The target is a DUF952 domain-containing protein from Actinomycetes.

Target sequence: MQIFHLARAADWQAAQASGAYTTSTRTASLAEEGFIHASTAEQLDGTARRFYSDETAPLVVLVLDDAVIEAAGTTVRHEAASDSQSYPHIFGAIDPAWVLDARPARFDGTGALRY

Starting binder sequence: QNFSGPPADEIIFKIKGKDLTFKEKVELQEKIAEIAKKLYPEYKDVLVLVAPKAPKVYEVWIWLFEN

Predicted structure:
């Protein structure tokens, strides 16, 4: 199943150089959180509007597949959040080679995320 | 949600040619960033993304950071 991670462009660039993406949110690392936050396609706009609507740095959407990640040996779990939805959590660093596409993202005039 | 990163100026253009491998895209991003740093020495930092737009068409995004 495709899952999506909203990243700052700077963090994605750094991961391509280092070979590992280790940011969970704009305020927490993988080490701090214990996992990297992701979203389904249906969840991504809501997550972006709630947690990134004031972000001024360039953003990219990383397109991933949980089957590819699990085949590589990293666990992905869909875990319940305070809003009663289950969100995908990635229990390890993202290998840049797992990223199917990296899409520039921005909020349009209605506040919707375009990517 | 209460922590924002630095904004950037943008340059966006399209390139057409062959399909690029992951390694070729990374190499192209690095080359364009090197050129942009020389052309825009007044900016502190530069990021480049080569994003697929259509078959054999890529959209190149250059982000130029002040300070």
């Amino acid at each position: 199943m495709q899952i999506f991670h909203l990243a700052r462009a700077a963090d994605w660039q750094a991961a391509q150089a280092s070979g590992a993406y280790t940011t969970s949110t704009r305020t927490a690392s993988l080490a701090e959180e214990g996992f990297i936050h992701a979203s389904t396609a249906e969840q991504l706009d809501g997550t972006a509007r709630r947690f990134y609507s004031d972000e001024t740095a360039p953003l990219v959407v990383l397109v991933l597949d949980d089957a590819v990640i699990e085949a590589a040996g990293t666990t992905v779990r869909h875990e319940a959040a305070s809003d009663s939805q289950s969100y995908p959590h990635i229990f390890g660093a993202i290998d840049p080679a797992w990223v199917l596409d990296a899409r520039p993202a921005r909020f349009d005039g209605t506040g919707a995320l375009r990517y | 949600q209460n922590f924002s990163g630095p904004p950037a100026d943008e340059i966006i253009f399209k390139i057409k040619g062959k399909d690029l491998t992951f390694k070729e895209k990374v190499e192209l991003q690095e080359k364009i960033a090197e050129i942009a740093k020389k052309l825009y020495p007044e900016y502190k930092d530069v990021l480049v993304l080569v994003a697929p737009k259509a078959p054999k068409v890529y959209e190149v995004w250059i982000w130029l950071f002040e300070n």

All structures and binding outcomes here are computed, not measured.

## Round 1

Swapped into the starting baseline, E10T+L49I is predicted to impair binding severely. The variant has no reliable pose. In the baseline, binder Glu10 forms a salt bridge with target Arg106, and binder Leu49 packs against target Val60, Ala102 and Pro104. Threonine cannot supply the charge, and isoleucine's earlier branch may fit that nonpolar patch poorly.

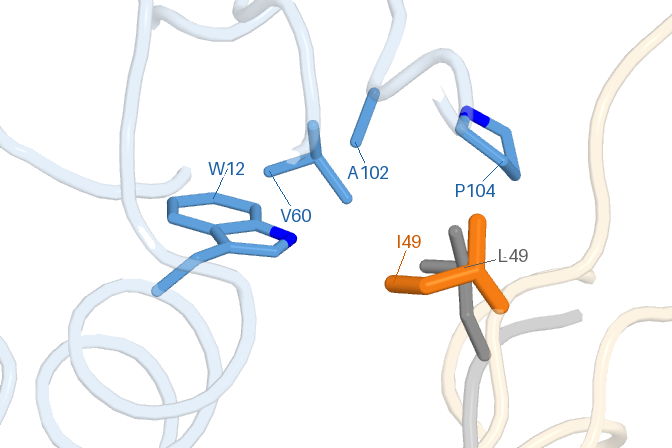
L49I beside target Trp12, Val60, Ala102 and Pro104, with the old side chain gray, the new one orange and target residues blue. Throughout, dashed lines are the polar contacts of just the one model drawn; the discussion ignores those that don't recur across predictions.

## Round 2

Swapping in P7V+E10R is expected to leave a much weaker binder. No dependable pose emerges. Binder Pro7 normally rests on target Thr56, and valine gives up its loop-stiffening ring. Arginine at position 10 would face target Arg106 with a like charge, probably replacing attraction with repulsion.

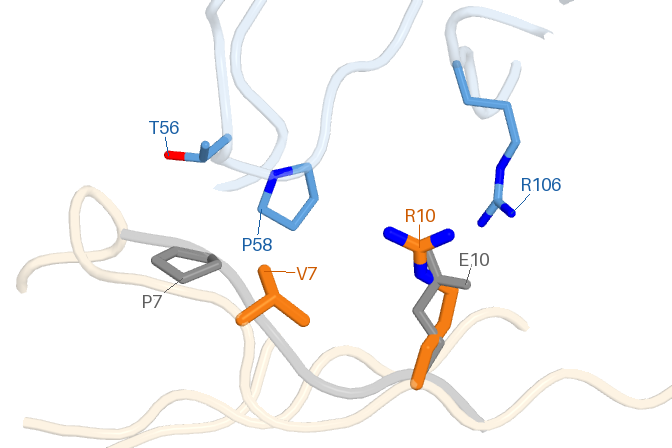
P7V+E10R overlaid on the baseline pose, with target Thr56, Pro58 and Arg106.

## Round 3

Were the binder to take on L47H+L49K+W61Y, the predicted result would be a large loss of binding. The variant cannot be placed with confidence. Binder Leu47 ordinarily covers target Ala9, Ala10 and Gln13, while binder Trp61 lies against target Pro104 and Arg106. Both leucines turn polar and the aromatic ring shrinks, which plausibly strips the binder's strands of nonpolar packing surface.

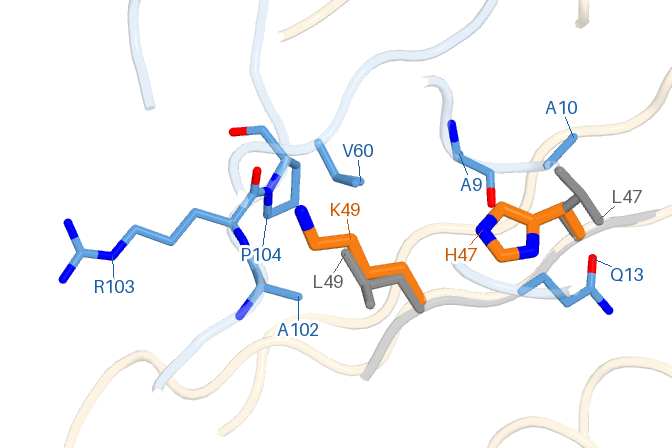
L47H and L49K overlaid on the baseline pose, near target Ala9, Gln13, Val60 and Pro104.

## Round 4

Introduced into the baseline, F3Q+A8G+L47H weakens predicted binding. Binder His47 hydrogen-bonds to target Gln13 but loses leucine's contact with target Ala9. Binder Gln3 drops the backbone hydrogen bond to target Arg8, and binder Gly8 no longer reaches target Pro58. Binder Ser4 and Gly5 also lose their hydrogen bonds to target residues 54 to 56, and new contacts elsewhere apparently do not compensate.

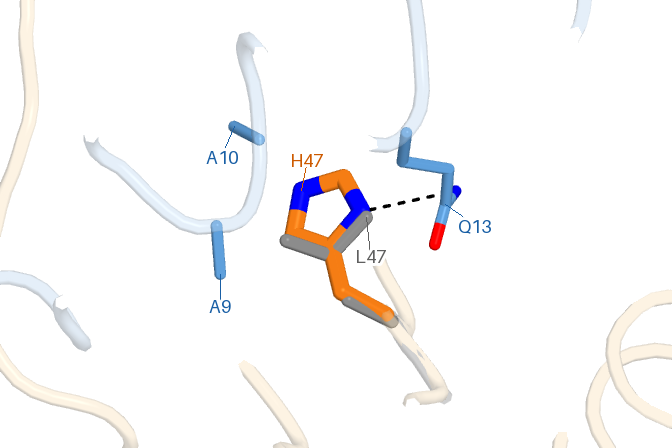
L47H beside target Ala9, Ala10 and Gln13.

## Round 5

Swapping in F3M+E10Y+F65Y leaves a weaker binder in the model. Binder Tyr10 has no steady partner, so the salt bridge is gone. Binder Met3 only grazes target Ala10 and Ala57, and binder Tyr65 merely brushes target Pro58, where phenylalanine packed. The binder's N-terminal loop sheds the same hydrogen bonds as in round 4, so the cost may be spread over several sites.

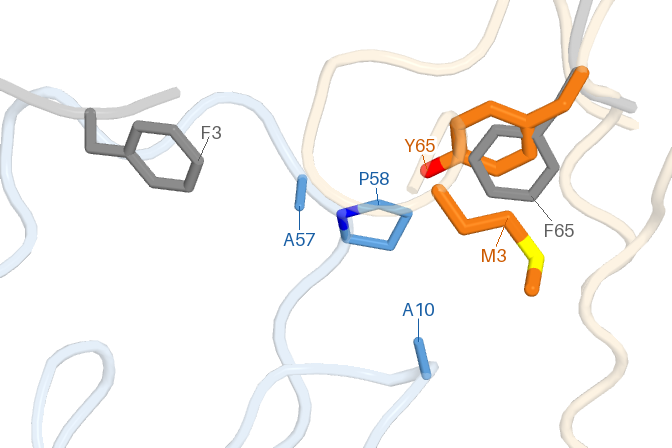
F3M and F65Y with target Ala10, Ala57 and Pro58, the old binder superimposed on the new pose.

## Round 6

With G5I+E10D+P52Q, the computed result is a steep loss of binding. There is no trustworthy pose. Binder Gly5 hydrogen-bonds through its backbone to target Glu55 and Thr56, a close approach that isoleucine could obstruct. Aspartate keeps the charge at position 10 but has less reach, and glutamine replaces the binder proline that rests on target Asp101.

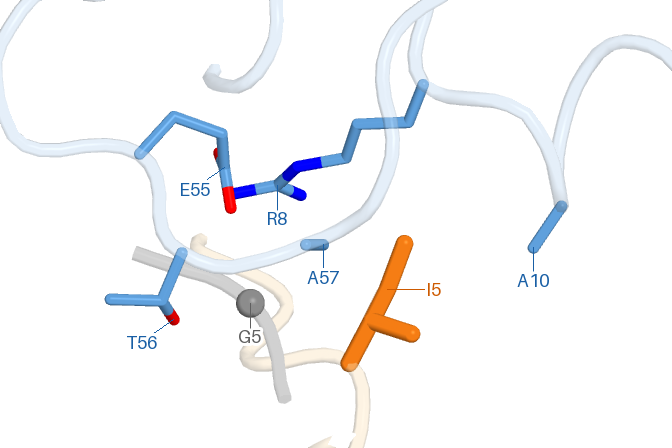
G5I among target Arg8, Ala10, Glu55, Thr56 and Ala57.

## Round 7

Placed in the baseline, N2D+L47R+F65L is predicted to impair binding heavily. The model finds no convincing pose. Binder Asn2 has no steady contact to lose. The likelier culprits are a long, charged arginine over target Ala9 and Ala10, and the removal of the binder's aromatic ring from target Pro58.

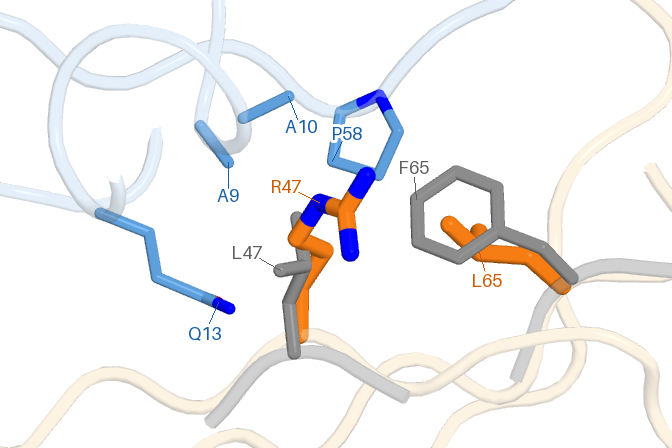
L47R and F65L with target Ala9, Ala10, Gln13 and Pro58.

## Round 8

Swapping in P6I+V46I+L49M is expected to make the binder far weaker. Binder Met49 keeps all of leucine's partners, while both new isoleucines lose what were only glancing contacts. Hydrogen bonds from binder Phe3, Ser4 and Gly5 to target Arg8, Asp54 and Glu55 disappear. The loop may be unsettled, but the contacts do not fully explain so large a drop.

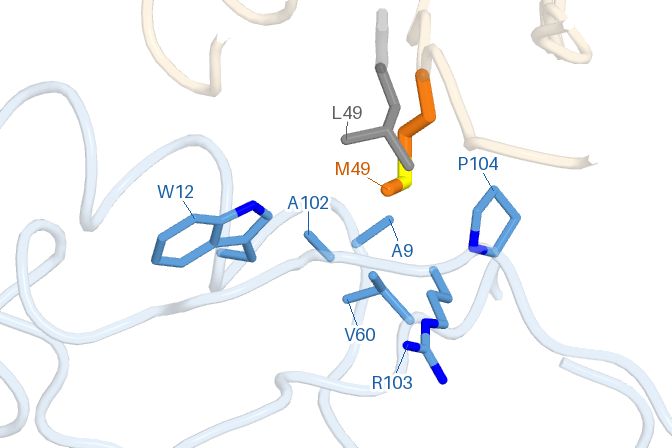
L49M with target Ala9, Trp12, Val60, Ala102, Arg103 and Pro104.

## Round 9

Were the binder to adopt G5A+E10A, predicted binding would fall sharply. No pose is well supported. Alanine at position 10 cannot pair with target Arg106, and even a methyl group at position 5 may hinder the loop's approach to target Glu55 and Thr56. Either could account for the loss.

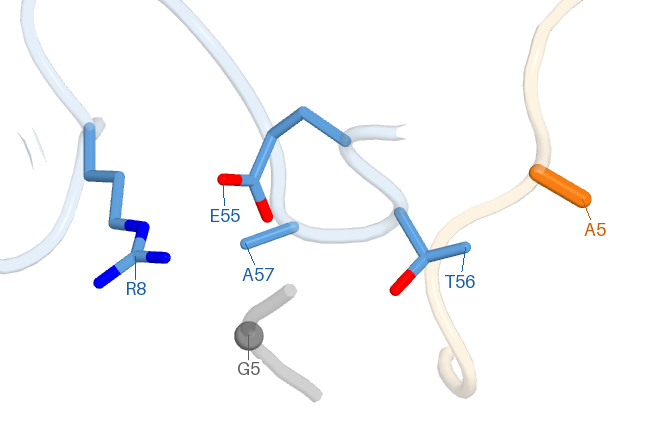
G5A overlaid on the baseline pose, with target Arg8, Glu55, Thr56 and Ala57.

## Round 10

Swapped into the baseline, Q1N+P7T+L47R greatly reduces computed binding. The binder's placement is uncertain. Binder Gln1 makes no lasting contact, so suspicion falls on the lost proline beside target Thr56 and on the arginine, which again brings charge to a site offering small, nonpolar alanines.

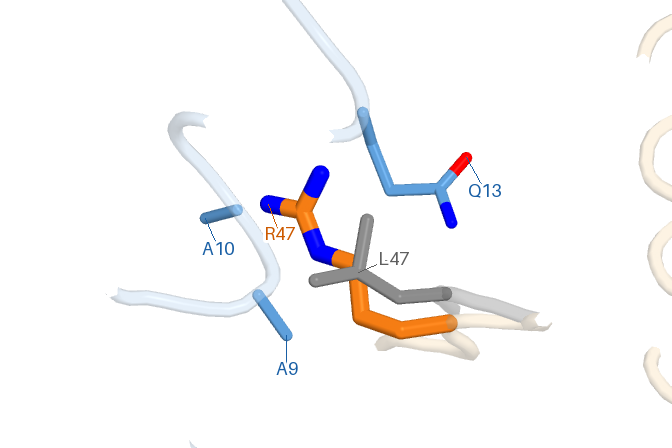
L47R beside target Ala9, Ala10 and Gln13.

## Round 11

Swapping in P7L+L47G leaves a much weaker binder, by prediction. Binder Leu7 still packs on target Thr56, but binder Gly47 uncovers target Ala9 and Ala10 and scarcely meets Gln13. Despite some new packing elsewhere, binder Phe65 leaves target Pro58 and the loop loses hydrogen bonds to target Asp54 and Thr56. Position 47 seems to need nonpolar bulk.

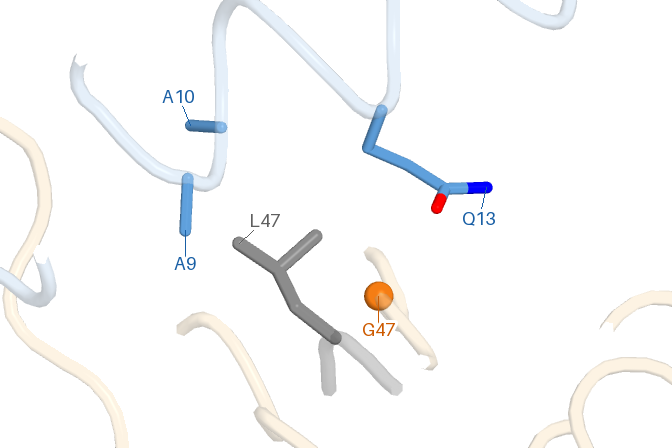
L47G with target Ala9, Ala10 and Gln13.

## Round 12

Were the binder to take on P6K+A51L+P52K, the result would be an improvement in predicted binding. This variant becomes the baseline. Binder Lys6 packs on target Thr56 and makes a backbone hydrogen bond to it, where proline only skimmed the surface. Binder Leu51 offers target Pro104 a larger nonpolar side chain, while binder Lys52 hardly reaches target Asp101, so a salt bridge is an unlikely explanation.

The pose also shifts. Binder Leu49 now sits on target Ala9, Trp12 and Gln13, the backbone of binder Val48 hydrogen-bonds to target Gln13, and binder Lys25 bonds to target Gln16. The loop's earlier bonds to target Arg8, Asp54 and Glu55 are lost. No single substitution can be credited.

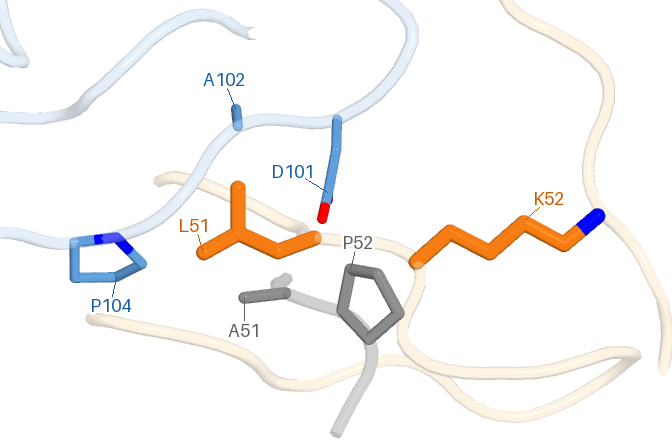
A51L and P52K with target Asp101, Ala102 and Pro104.

## Round 13

Added to the new baseline, Q29A+L49F+L51Y is predicted to impair binding drastically. It yields no credible pose. Binder Gln29 now only brushes target Gln13 and Gln16, so shortening it probably costs little. The aromatic rings may be too bulky for the spaces the binder's leucines fill against target Trp12 and Pro104.

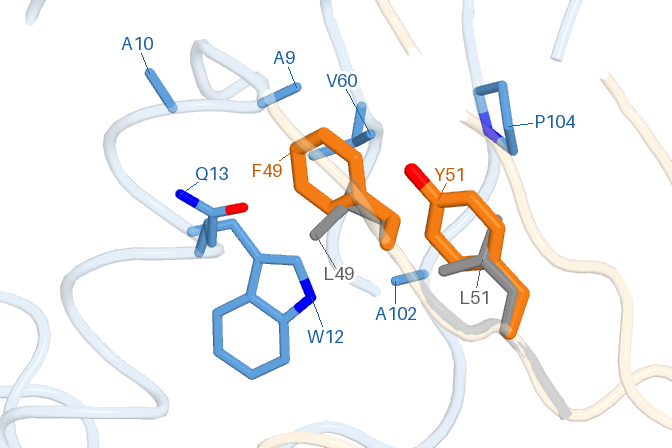
L49F and L51Y overlaid on the baseline pose, near target Ala9, Trp12, Gln13 and Pro104.

## Round 14

Swapping in L47I+F65V is expected to leave about as good a binder. The baseline stays unchanged. Binder Ile47 keeps target Ala9 and Ala10 covered and trades Gln13 for Pro58, while binder Val65 loses touch with Pro58. Isoleucine may be filling in for the missing ring, and binder Pro7 adds packing on target Thr56.

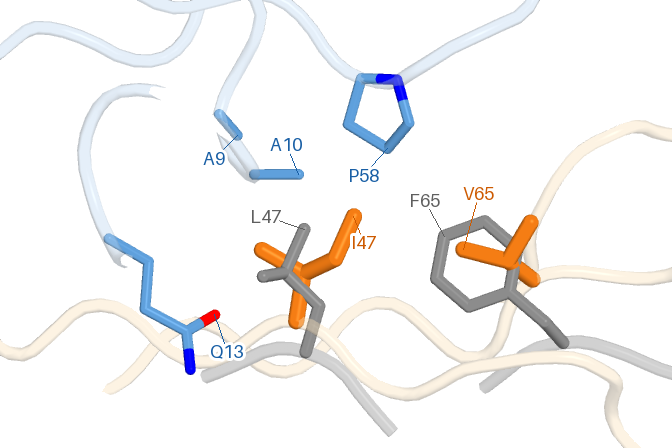
L47I and F65V with target Ala9, Ala10, Gln13 and Pro58.

## Round 15

With K6E+F22L, the modelled result is stronger binding. Both substitutions are carried forward. Binder Glu6 keeps lysine's packing and backbone bond with target Thr56, suggesting that this contact needs no particular charge. On the binder's helix, Leu22 retains target Gln16 and Pro96, Val26 gains target Ala17, and Lys25 loses its bond to target Gln16. The smaller leucine may let the helix settle closer, though the two effects are not separated.

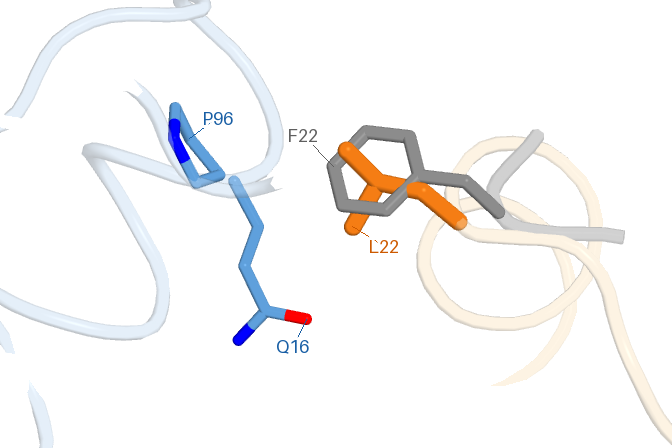
F22L beside target Gln16 and Pro96.

## Round 16

Swapped into the baseline, P7I+V48A severely impairs predicted binding. No clear pose remains, and the variant is set aside. Binder Pro7 packs on target Pro58, and isoleucine may loosen that loop. Alanine could still make binder Val48's backbone bond to target Gln13, but it favors strands less and may support the bond poorly.

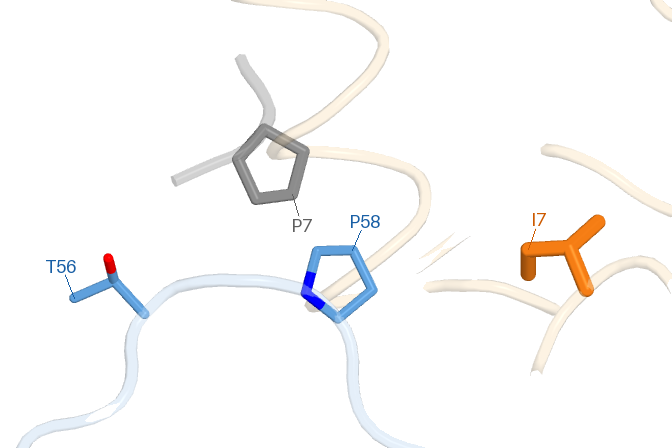
P7I overlaid on the baseline pose, with target Thr56 and Pro58.

## What the predictions favor

The best design comes from round 15 and differs from the start by P6E+F22L+A51L+P52K. It has a confidently modelled interface and is predicted to bind far better than the starting binder.

Final binder sequence: QNFSGEPADEIIFKIKGKDLTLKEKVELQEKIAEIAKKLYPEYKDVLVLVLKKAPKVYEVWIWLFEN

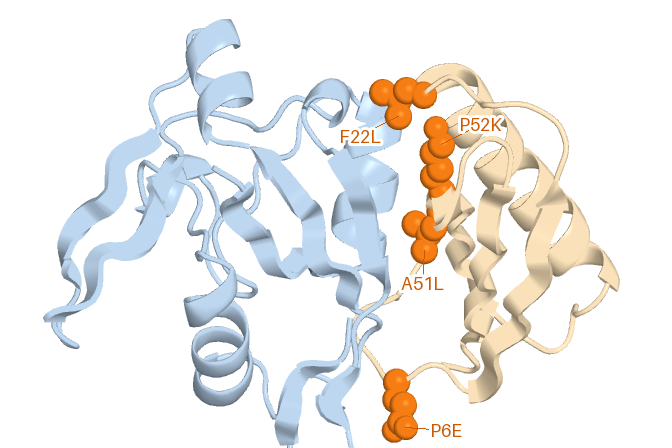
The final complex, with the target pale blue, the binder pale orange and side chains that differ from the start as orange spheres.

Since substitutions always come in groups, each preference is an inference. The predictions favor nonpolar binder strands: leucine or isoleucine at 47 over target Ala9 and Ala10, Leu49 against target Trp12, and Leu51 on target Ala102 and Pro104. Binder Val48 adds a backbone bond to target Gln13. Binder Trp61 covers target Pro104 and Arg106, and binder Trp63 covers target Ala9 and Pro58. Binder Phe65 also meets Pro58 but appears dispensable alongside Ile47.

Around this core, the models favor binder Glu10 paired with target Arg106, a backbone bond from binder Glu6 to target Thr56, and binder Pro7 on target Pro58. On the binder's helix, aliphatic Leu22 and Val26 suit target Gln16, Ala17 and Pro96.

Predicted binding falls in every variant that replaces binder Gly5, Pro7, Glu10 or Leu49. Polar side chains or glycine at 47, and aromatic rings at 49 and 51 together, also look best avoided.